# A nanobody against a Pseudoduganella DUF1311 protein

Target, a DUF1311 domain-containing protein from Pseudoduganella: MRMNAVSILLCTFHLSGLCSSAHLPRDVSAYVENAEACEHFGGEYDSELPFDQKREIENGIRKYCSAANRQLSMLRKKYRRDPAMLAVINRHANEAVTDYR

Starting nanobody: QVQLQESGGGLVQAGGSLRLSCAASGNNYFIFNMGWYRQAPGKERELVASITRRGSTNYADSVKGRFTISRDNAKNTVYLQMNSLKPEDTAVYYCAAEALDPSVPPSTPSATSNYWGQGTQVTVSS

Modelled complex:
């Protein structure tokens, strides 16, 4: 599939790593998936939910937030001299990921 | 254990303002919701304001328009801005948090509990 001239222009204005992310290394993209799942489960909680749904949310947080937290530490070290990649990594280091210690 | 520490209480004249803060600390906790409750002498503890992780708020009717709850998730801190204070706002104000302790095994009935601070006195004089 070919990008038209308009798509290429928008990409150049956003070269901060926001260009379409088929370019992310596999380790960074795996982290992003876990961080997004962590944020999703962290945001779904409602004290009025049935017990089984609360438990599903708890399990999602344990699984995805813990994984993202571990990956964050490793990726910051690995990519410490790559400012563009660090920007992507840090953009997904939401409070749910960093609060899980 | 999640530990909640309130600050900002005190004595103020009617019509005045106070800002309460509550910082949550502890290891390996995920905080969902935070809020403020109050208890006046001889009365039951009542909800004043609550805020979800996404920022959705709820207020007791008696404080709507006068009190504002806000939250800084990066600091795990909740605030209560109290304006136009009245003598009937006199109470001990308690911070509350609903939080997951992820170290509790999944086989346990629930790893999410409510946690309470020690309380801070707010006294509004006539």
């Amino acid at each position: 599939m070919r990008m038209n001239a308009v798509s290429i222009l928008l990409c150049t204005f956003h070269l901060s790593g926001l260009c379409s992310s088929a370019h992310l290394p596999r380790d960074v993209s795996a982290y992003v998936e876990n961080a997004e799942a962590c944020e999703h489960f962290g945001g779904e909680y409602d004290s009025e939910l049935p017990f089984d749904q609360k438990r599903e949310i708890e399990n999602g947080i344990r699984k995805y937030c813990s994984a993202a937290n571990r990956q964050l530490s490793m990726l910051r070290k690995k990519y410490r001299r790559d400012p563009a990649m660090l920007a992507v990594i840090n953009r997904h280091a939401n409070e749910a990921v960093t609060d899980y210690r | 254990q999640v530990q909640l520490q309130e600050s900002g209480g005190g004595l103020v004249q009617a019509g005045g303002s106070l800002r309460l803060s509550c910082a949550a600390s502890g290891n390996n906790y995920f905080i969902f919701n935070m809020g403020w409750y109050r208890q006046a002498p001889g009365k039951e503890r009542e909800l004043v304001a609550s805020i979800t992780r996404r920022g959705s708020t709820n207020y007791a009717d008696s404080v709507k328009g006068r009190f504002t709850i806000s939250r800084d998730n990066a600091k795990n801190t909740v605030y209560l801005q109290m304006n136009s204070l009245k003598p009937e706002d006199t109470a001990v104000y308690y911070c509350a948090a609903e939080a997951l302790d992820p170290s509790v095994p999944p086989s346990t009935p629930s790893a999410t509990s409510n946690y309470w601070g020690q309380g801070t006195q707010v006294t509004v004089s006539s």

The site was largely helical, with an exposed nonpolar patch around target G42, Y45, I61 and A96, bordered by charged residues such as E58, R62 and E95. The binder's F30 and F32 in CDR1 and L100 in CDR3 covered the patch, while CDR2 lay over target G42 and G43.

All structures and outcomes here were computed, not measured. Numbering is sequential along each chain, without an antibody scheme. Mutations always refer to the binder, and each variant was made from and compared with the baseline, the best design up to that point.

## Around target G42 and I61

R53Y+L100Q had far lower predicted affinity than the baseline. R53 in CDR2 had rested against target G42, and L100 against target E58 and I61. The variant could not be placed reliably, and neither mutation could be blamed alone.

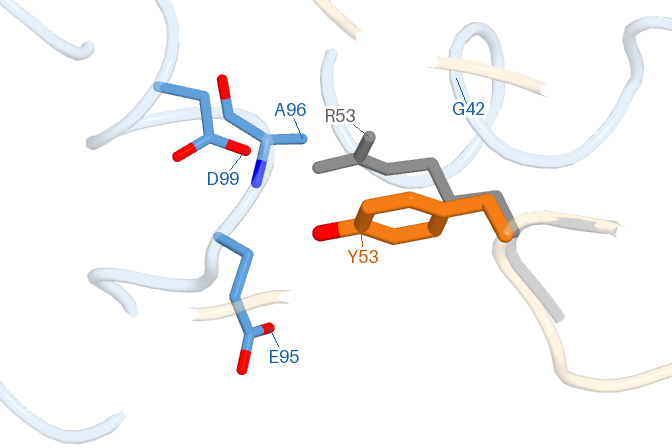
R53Y near target G42, E95 and D99, with the variant laid onto the earlier pose (old side chain gray, new orange, target residues blue). Here and below, any dashes link polar atoms that lie close in one sampled model; the text goes by what most predictions agree on, which may be fewer bonds.

With R53Q, the binder was predicted to bind less readily. Glutamine touched target A96 instead of G42, and the neighbouring R54 lost its hydrogen bond to the target G43 backbone. Giving up a positive charge beside an acidic surface may also have mattered.

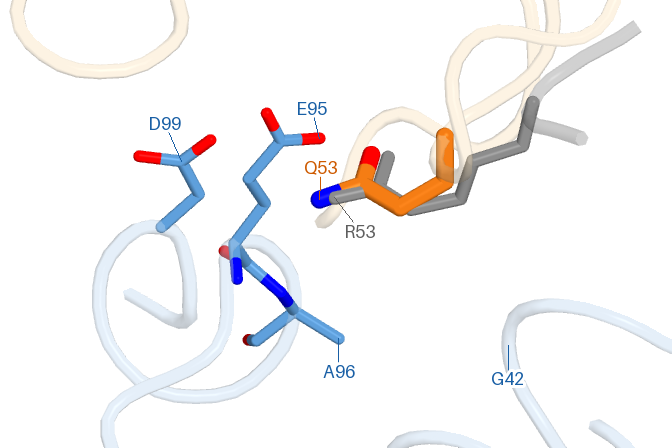
R53Q near target G42, E95, A96 and D99.

Set against the baseline, L100A was inferior in modelled binding. No dependable pose emerged. Alanine was probably too short to cover target I61 and the stem of E58 as leucine had.

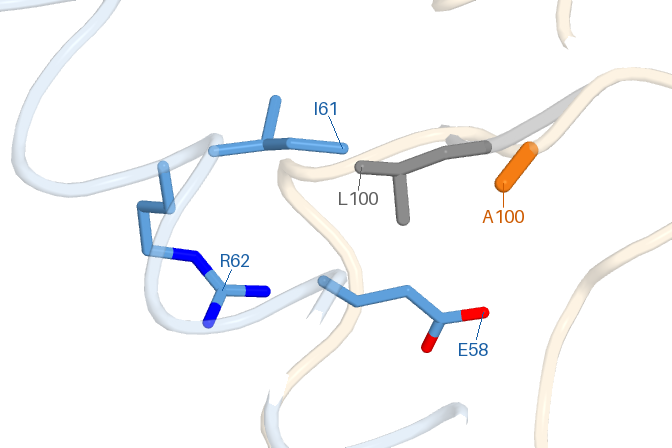
L100A near target E58, I61 and R62.

For F32E, binding was expected to be much weaker. The CDR1 phenylalanine had nestled among target Y45, I57 and I61, where burying a carboxylate would probably be costly. The model found no convincing placement.

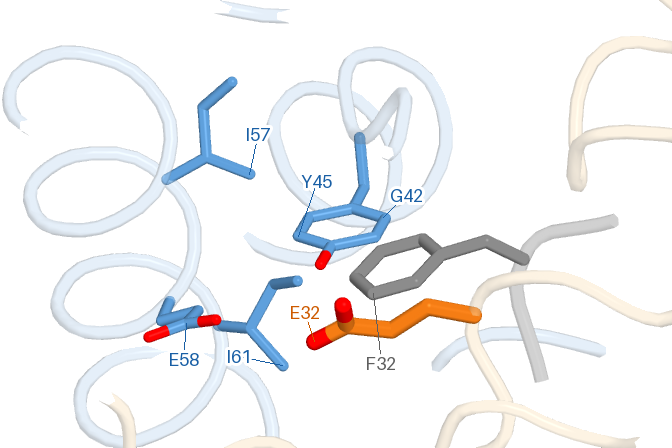
F32E near target Y45, I57 and I61.

## The CDR1 edge

After N28Q, predicted affinity held about level. Asparagine had leaned on target R101, whereas the longer glutamine only grazed it, suggesting that this contact contributed little.

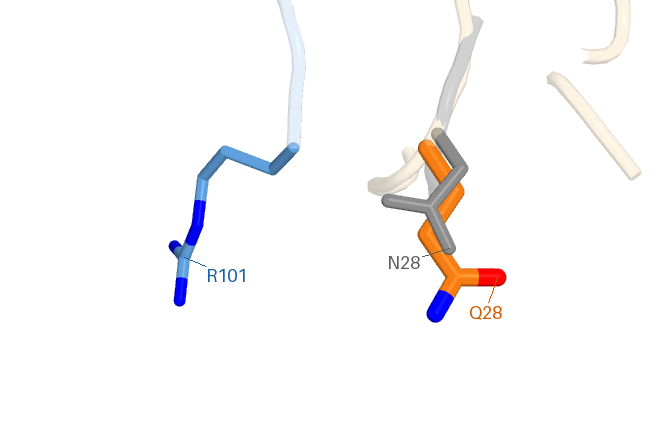
N28Q beside target R101.

Y29N lowered computed affinity. Both side chains merely brushed target D99, so direct contacts did not explain the decline. Binder F32 did lose touch with target I57, hinting that the tyrosine helped shape CDR1.

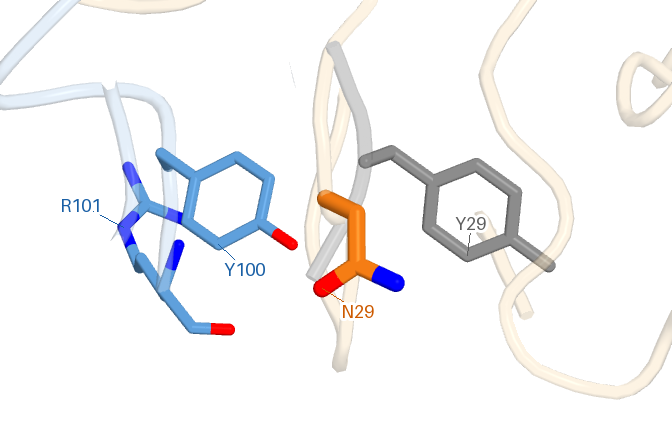
Y29N near target Y100 and R101.

## Along target G43 to R62

Carrying L100R, the binder was predicted to bind far less readily. Leucine's contacts with target E58 and I61 gave way to an uncertain pose, although arginine could in principle pair with E58. Together with L100A, this suggested a need for nonpolar bulk here.

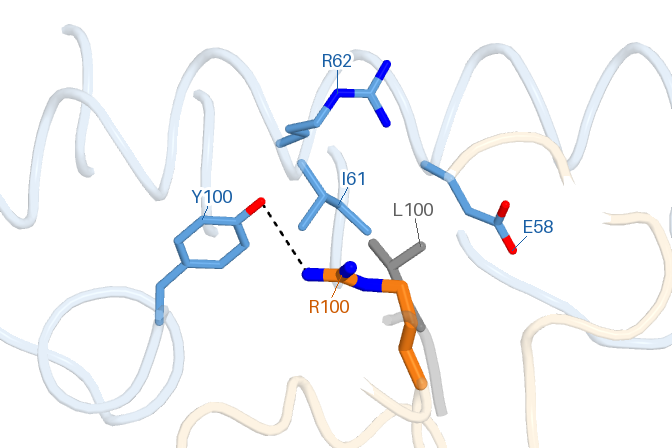
L100R near target E58, I61 and R62.

R54F+P106V proved far inferior to the baseline in modelled binding. R54 had hydrogen-bonded to the target G43 backbone, which a phenylalanine side chain cannot do. P106 in CDR3 had lain against target R62, with a backbone hydrogen bond to target R55. The pose became unreliable, and either mutation could have been responsible.

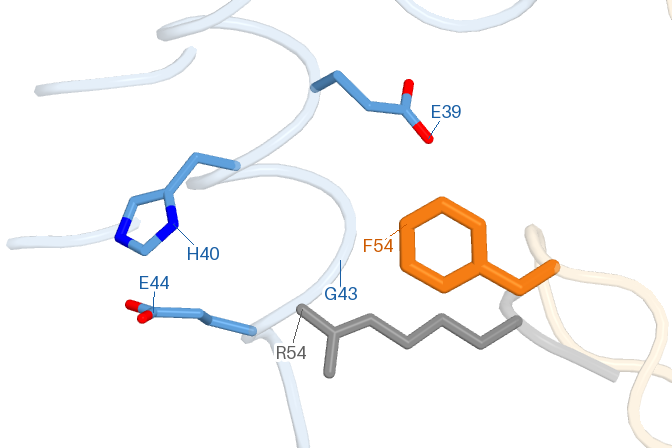
R54F near target E39, G43 and E44.

For T112Y, expected binding was weaker than the baseline's. The CDR3 threonine had hydrogen-bonded to target E58, and the tyrosine variant had no well-defined pose. The ring may have been too large for the space.

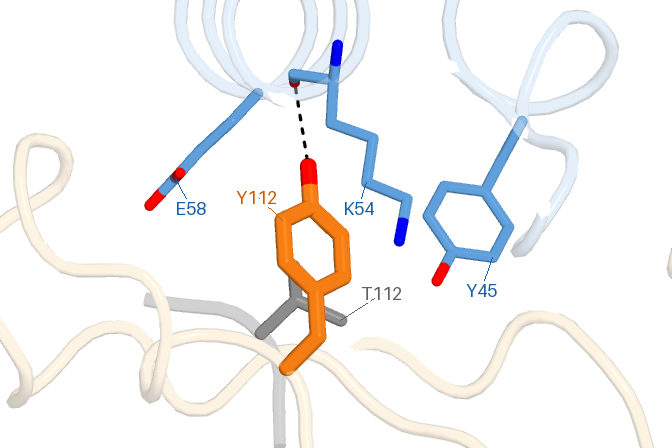
T112Y near target Y45, K54 and E58.

As a result of T112I, predicted affinity increased. Isoleucine traded the hydrogen bond to target E58 for contact with the target Y45 ring, and binder S107 gained a backbone hydrogen bond to target R55. A branched aliphatic group apparently suited this spot better than threonine's hydroxyl or tyrosine's ring. T112I entered the baseline.

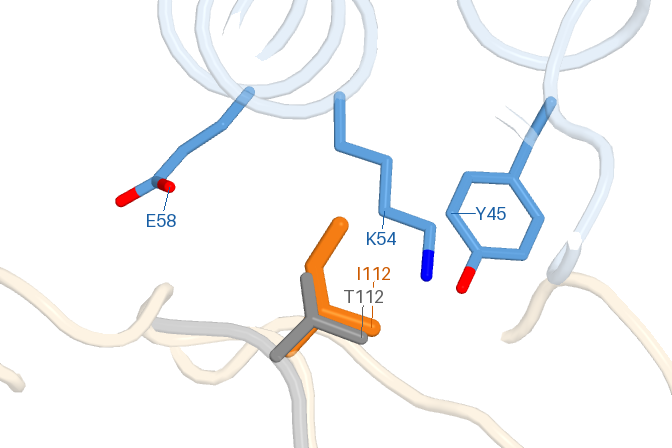
T112I near target Y45, K54 and E58.

Computed affinity for E98F+P105Q was far lower. E98 in CDR3 had hydrogen-bonded to target Y45, while P105 had only skimmed target R62. Losing that bond or loosening the loop could each explain the unsettled pose.

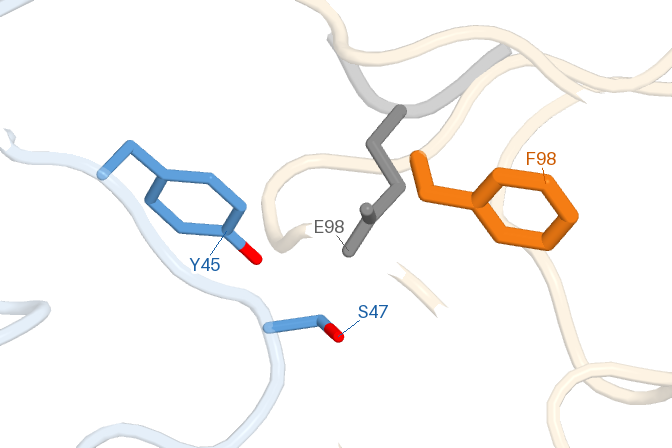
E98F near target Y45 and S47, with the variant laid onto the earlier pose.

With A111R, the binder was predicted to bind less readily. Alanine had made glancing contact with target E58 and R62, and arginine only brushed E58, forming no salt bridge. These contacts offered no clear reason for the drop.

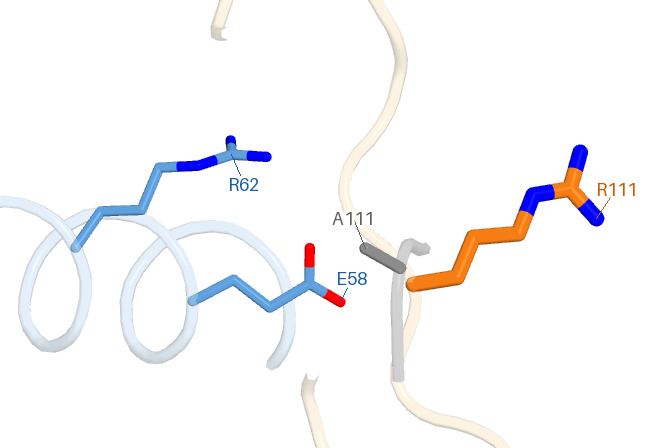
A111R near target E58 and R62.

## CDR1 and CDR3 across the nonpolar patch

Against the baseline, F32L was superior in modelled binding. Phenylalanine had touched target G42, Y45, I57 and I61, whereas leucine settled on Y45. Binder F30 reached target D99, and binder N33 met target D46 and hydrogen-bonded to the target S47 backbone. CDR3 meanwhile lost L100's contact with target E58 and backbone bonds to target R55 and R62. The smaller side chain, still nonpolar unlike glutamate, may have let CDR1 seat better. F32L was kept.

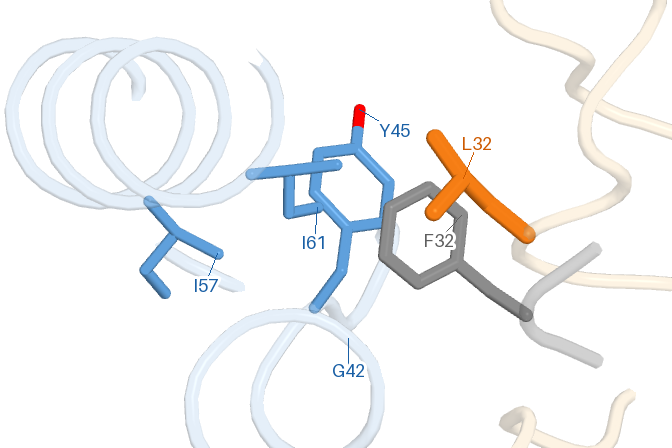
F32L near target G42, Y45, I57 and I61.

For P102L+V104L, binding was expected to be stronger. P102 had rested on target Y100 and R101, and V104 had scarcely reached target R62. In a shifted pose, both leucines made backbone hydrogen bonds to R62, and L102 covered target A96 and Y100.

CDR1 moved too: F30 exchanged target D99 and Y100 for E95, I31 gained a backbone bond to E95, N28 regained target R101, and N33 left target D46. Removing proline may have freed CDR3 to adjust, but neither mutation was tested alone. Both joined the baseline.

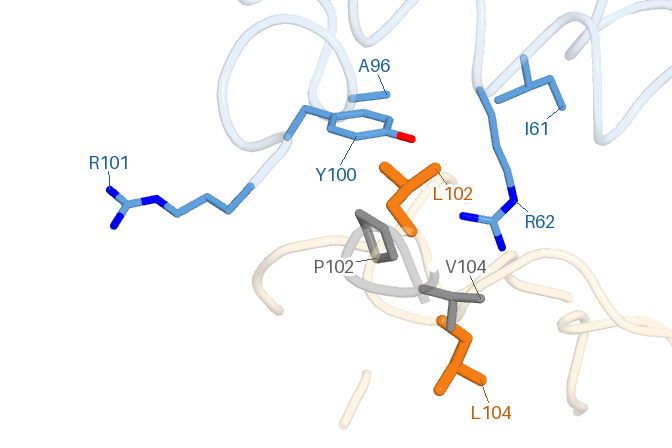
P102L+V104L near target R62, A96, Y100 and R101.

After N28T+L104M, predicted affinity fell sharply. T28 bonded to target D99 through its backbone but lacked asparagine's contact with target R101, and M104 lost the backbone bond to target R62. The pose shifted, bringing binder Y29 onto target G42, G43 and A96, while F30 left G42 and both F30 and I31 left target E95. The two mutations' shares could not be separated.

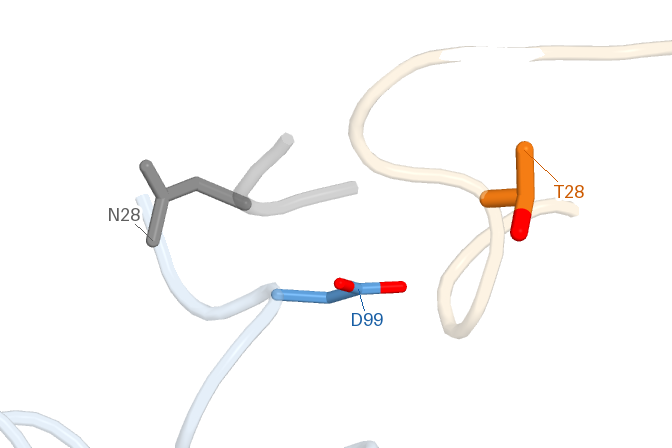
N28T near target D99, with the old binder laid onto the new pose.

N33G+I112V had much lower computed affinity. Valine preserved isoleucine's contacts with target Y45 and E58, but glycine lost asparagine's hold on Y45. In the altered pose, binder R53 paired with target D99 and F30 reached target C65 and Y100, while F30 and I31 lost target E95 and N28 lost target R101. A looser CDR1 was a plausible cause, though valine could not be excluded.

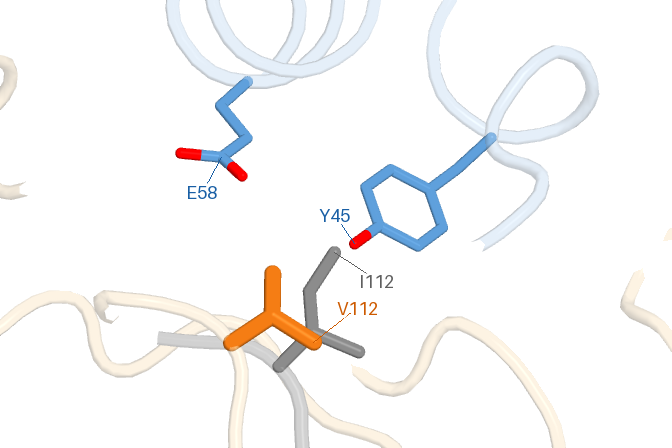
I112V near target Y45 and E58.

## Beside target E39, E44 and E58

With S110T, the binder was predicted to bind much as before. The CDR3 serine had hydrogen-bonded to target E58, and threonine made no lasting contact, so that bond seemed dispensable.

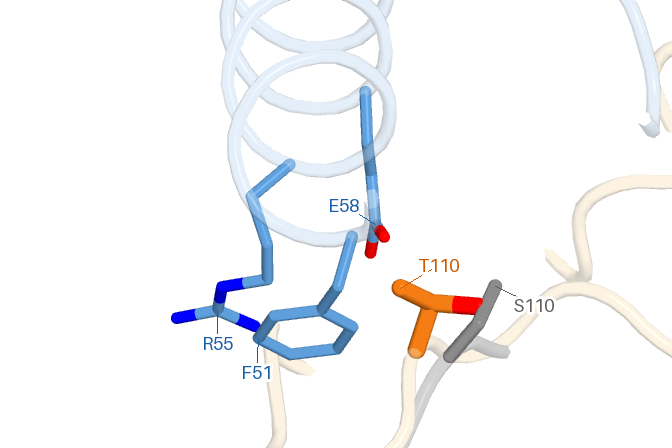
S110T near target F51, R55 and E58.

Compared with the baseline, F30R was far inferior in modelled binding. Phenylalanine had spanned target G42, I61, E95 and A96. Arginine lay against target C38, I61 and C65 and formed a salt bridge with target E39, but hydrogen bonds from binder I31 and framework N76 to target E95, and from binder D101 to target R62, disappeared. The ion pair apparently could not replace a ring that positioned the surrounding interface.

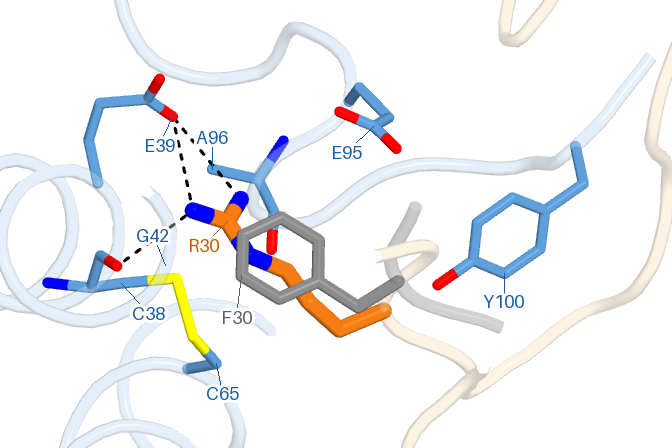
F30R near target C38, E39, G42, C65, E95 and A96.

For R54T+S110D, binding was expected to be far weaker. T54 still touched target G43 but lost arginine's salt bridge with target E44. D110 lost serine's bond to target E58, and binder F30 slipped off target E95. Since S110T had shed the E58 bond harmlessly, the missing salt bridge or repulsion between D110 and E58 seemed likelier causes.

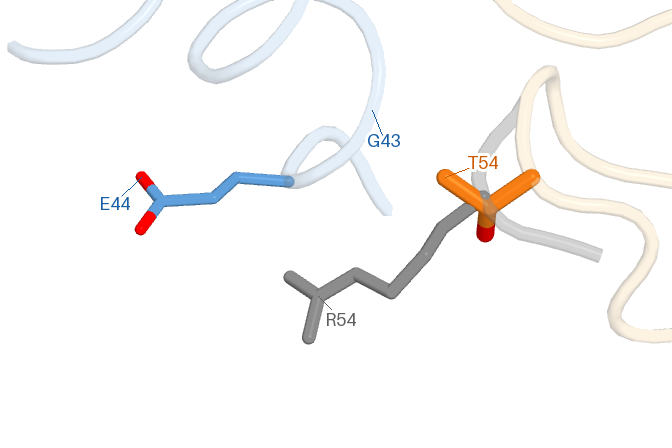
R54T near target G43 and E44.

## The resulting complex

The best design carried F32L+P102L+V104L+T112I. Its predicted binding was far better than the starting nanobody's, and its interface was modelled with confidence.

Final nanobody: QVQLQESGGGLVQAGGSLRLSCAASGNNYFILNMGWYRQAPGKERELVASITRRGSTNYADSVKGRFTISRDNAKNTVYLQMNSLKPEDTAVYYCAAEALDLSLPPSTPSAISNYWGQGTQVTVSS

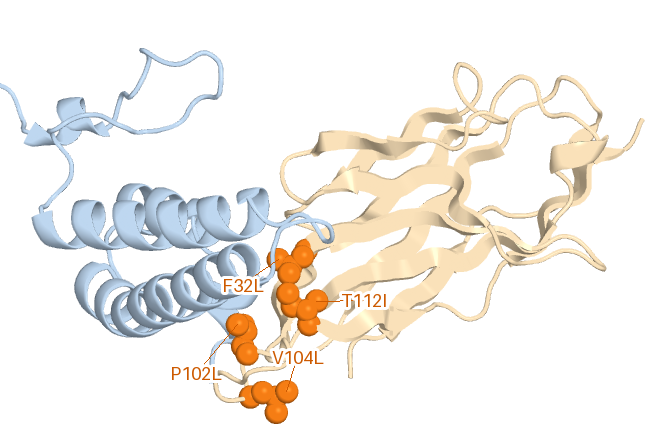
The final complex, with the target pale blue, the binder pale orange and side chains that differ from the start as orange spheres.

## What the target wants from a binder

The predictions favored a nonpolar centre with well-fitted side chains: binder F30 over target G42, I61 and A96, L100 against target I61, and L32 and I112 on target Y45. Leucines at binder 102 and 104 were favored as a pair, with L102 covering target A96 and Y100 and the loop's backbone bonding to target R62.

Around that centre, the preferred design matched the target's acids with binder R53, paired with E39 and E95, and binder R54, paired with E44. Binder I31 and N76 hydrogen-bonded to target E95, while binder N33 and E98 held target Y45. The evidence for R54, N33 and E98 came only from double mutations, and I31 and N76 were never varied. N28Q and S110T were tolerated.

The predictions argued against the charges tried at binder positions 30, 32, 100 and 111, shrinking L100, placing tyrosine at 112, and swapping Y29 or R53 for a neutral amide. A hydrophobic fit that kept the backbone hydrogen bonds to target E95 and R62 was favored over a new salt bridge gained at their expense.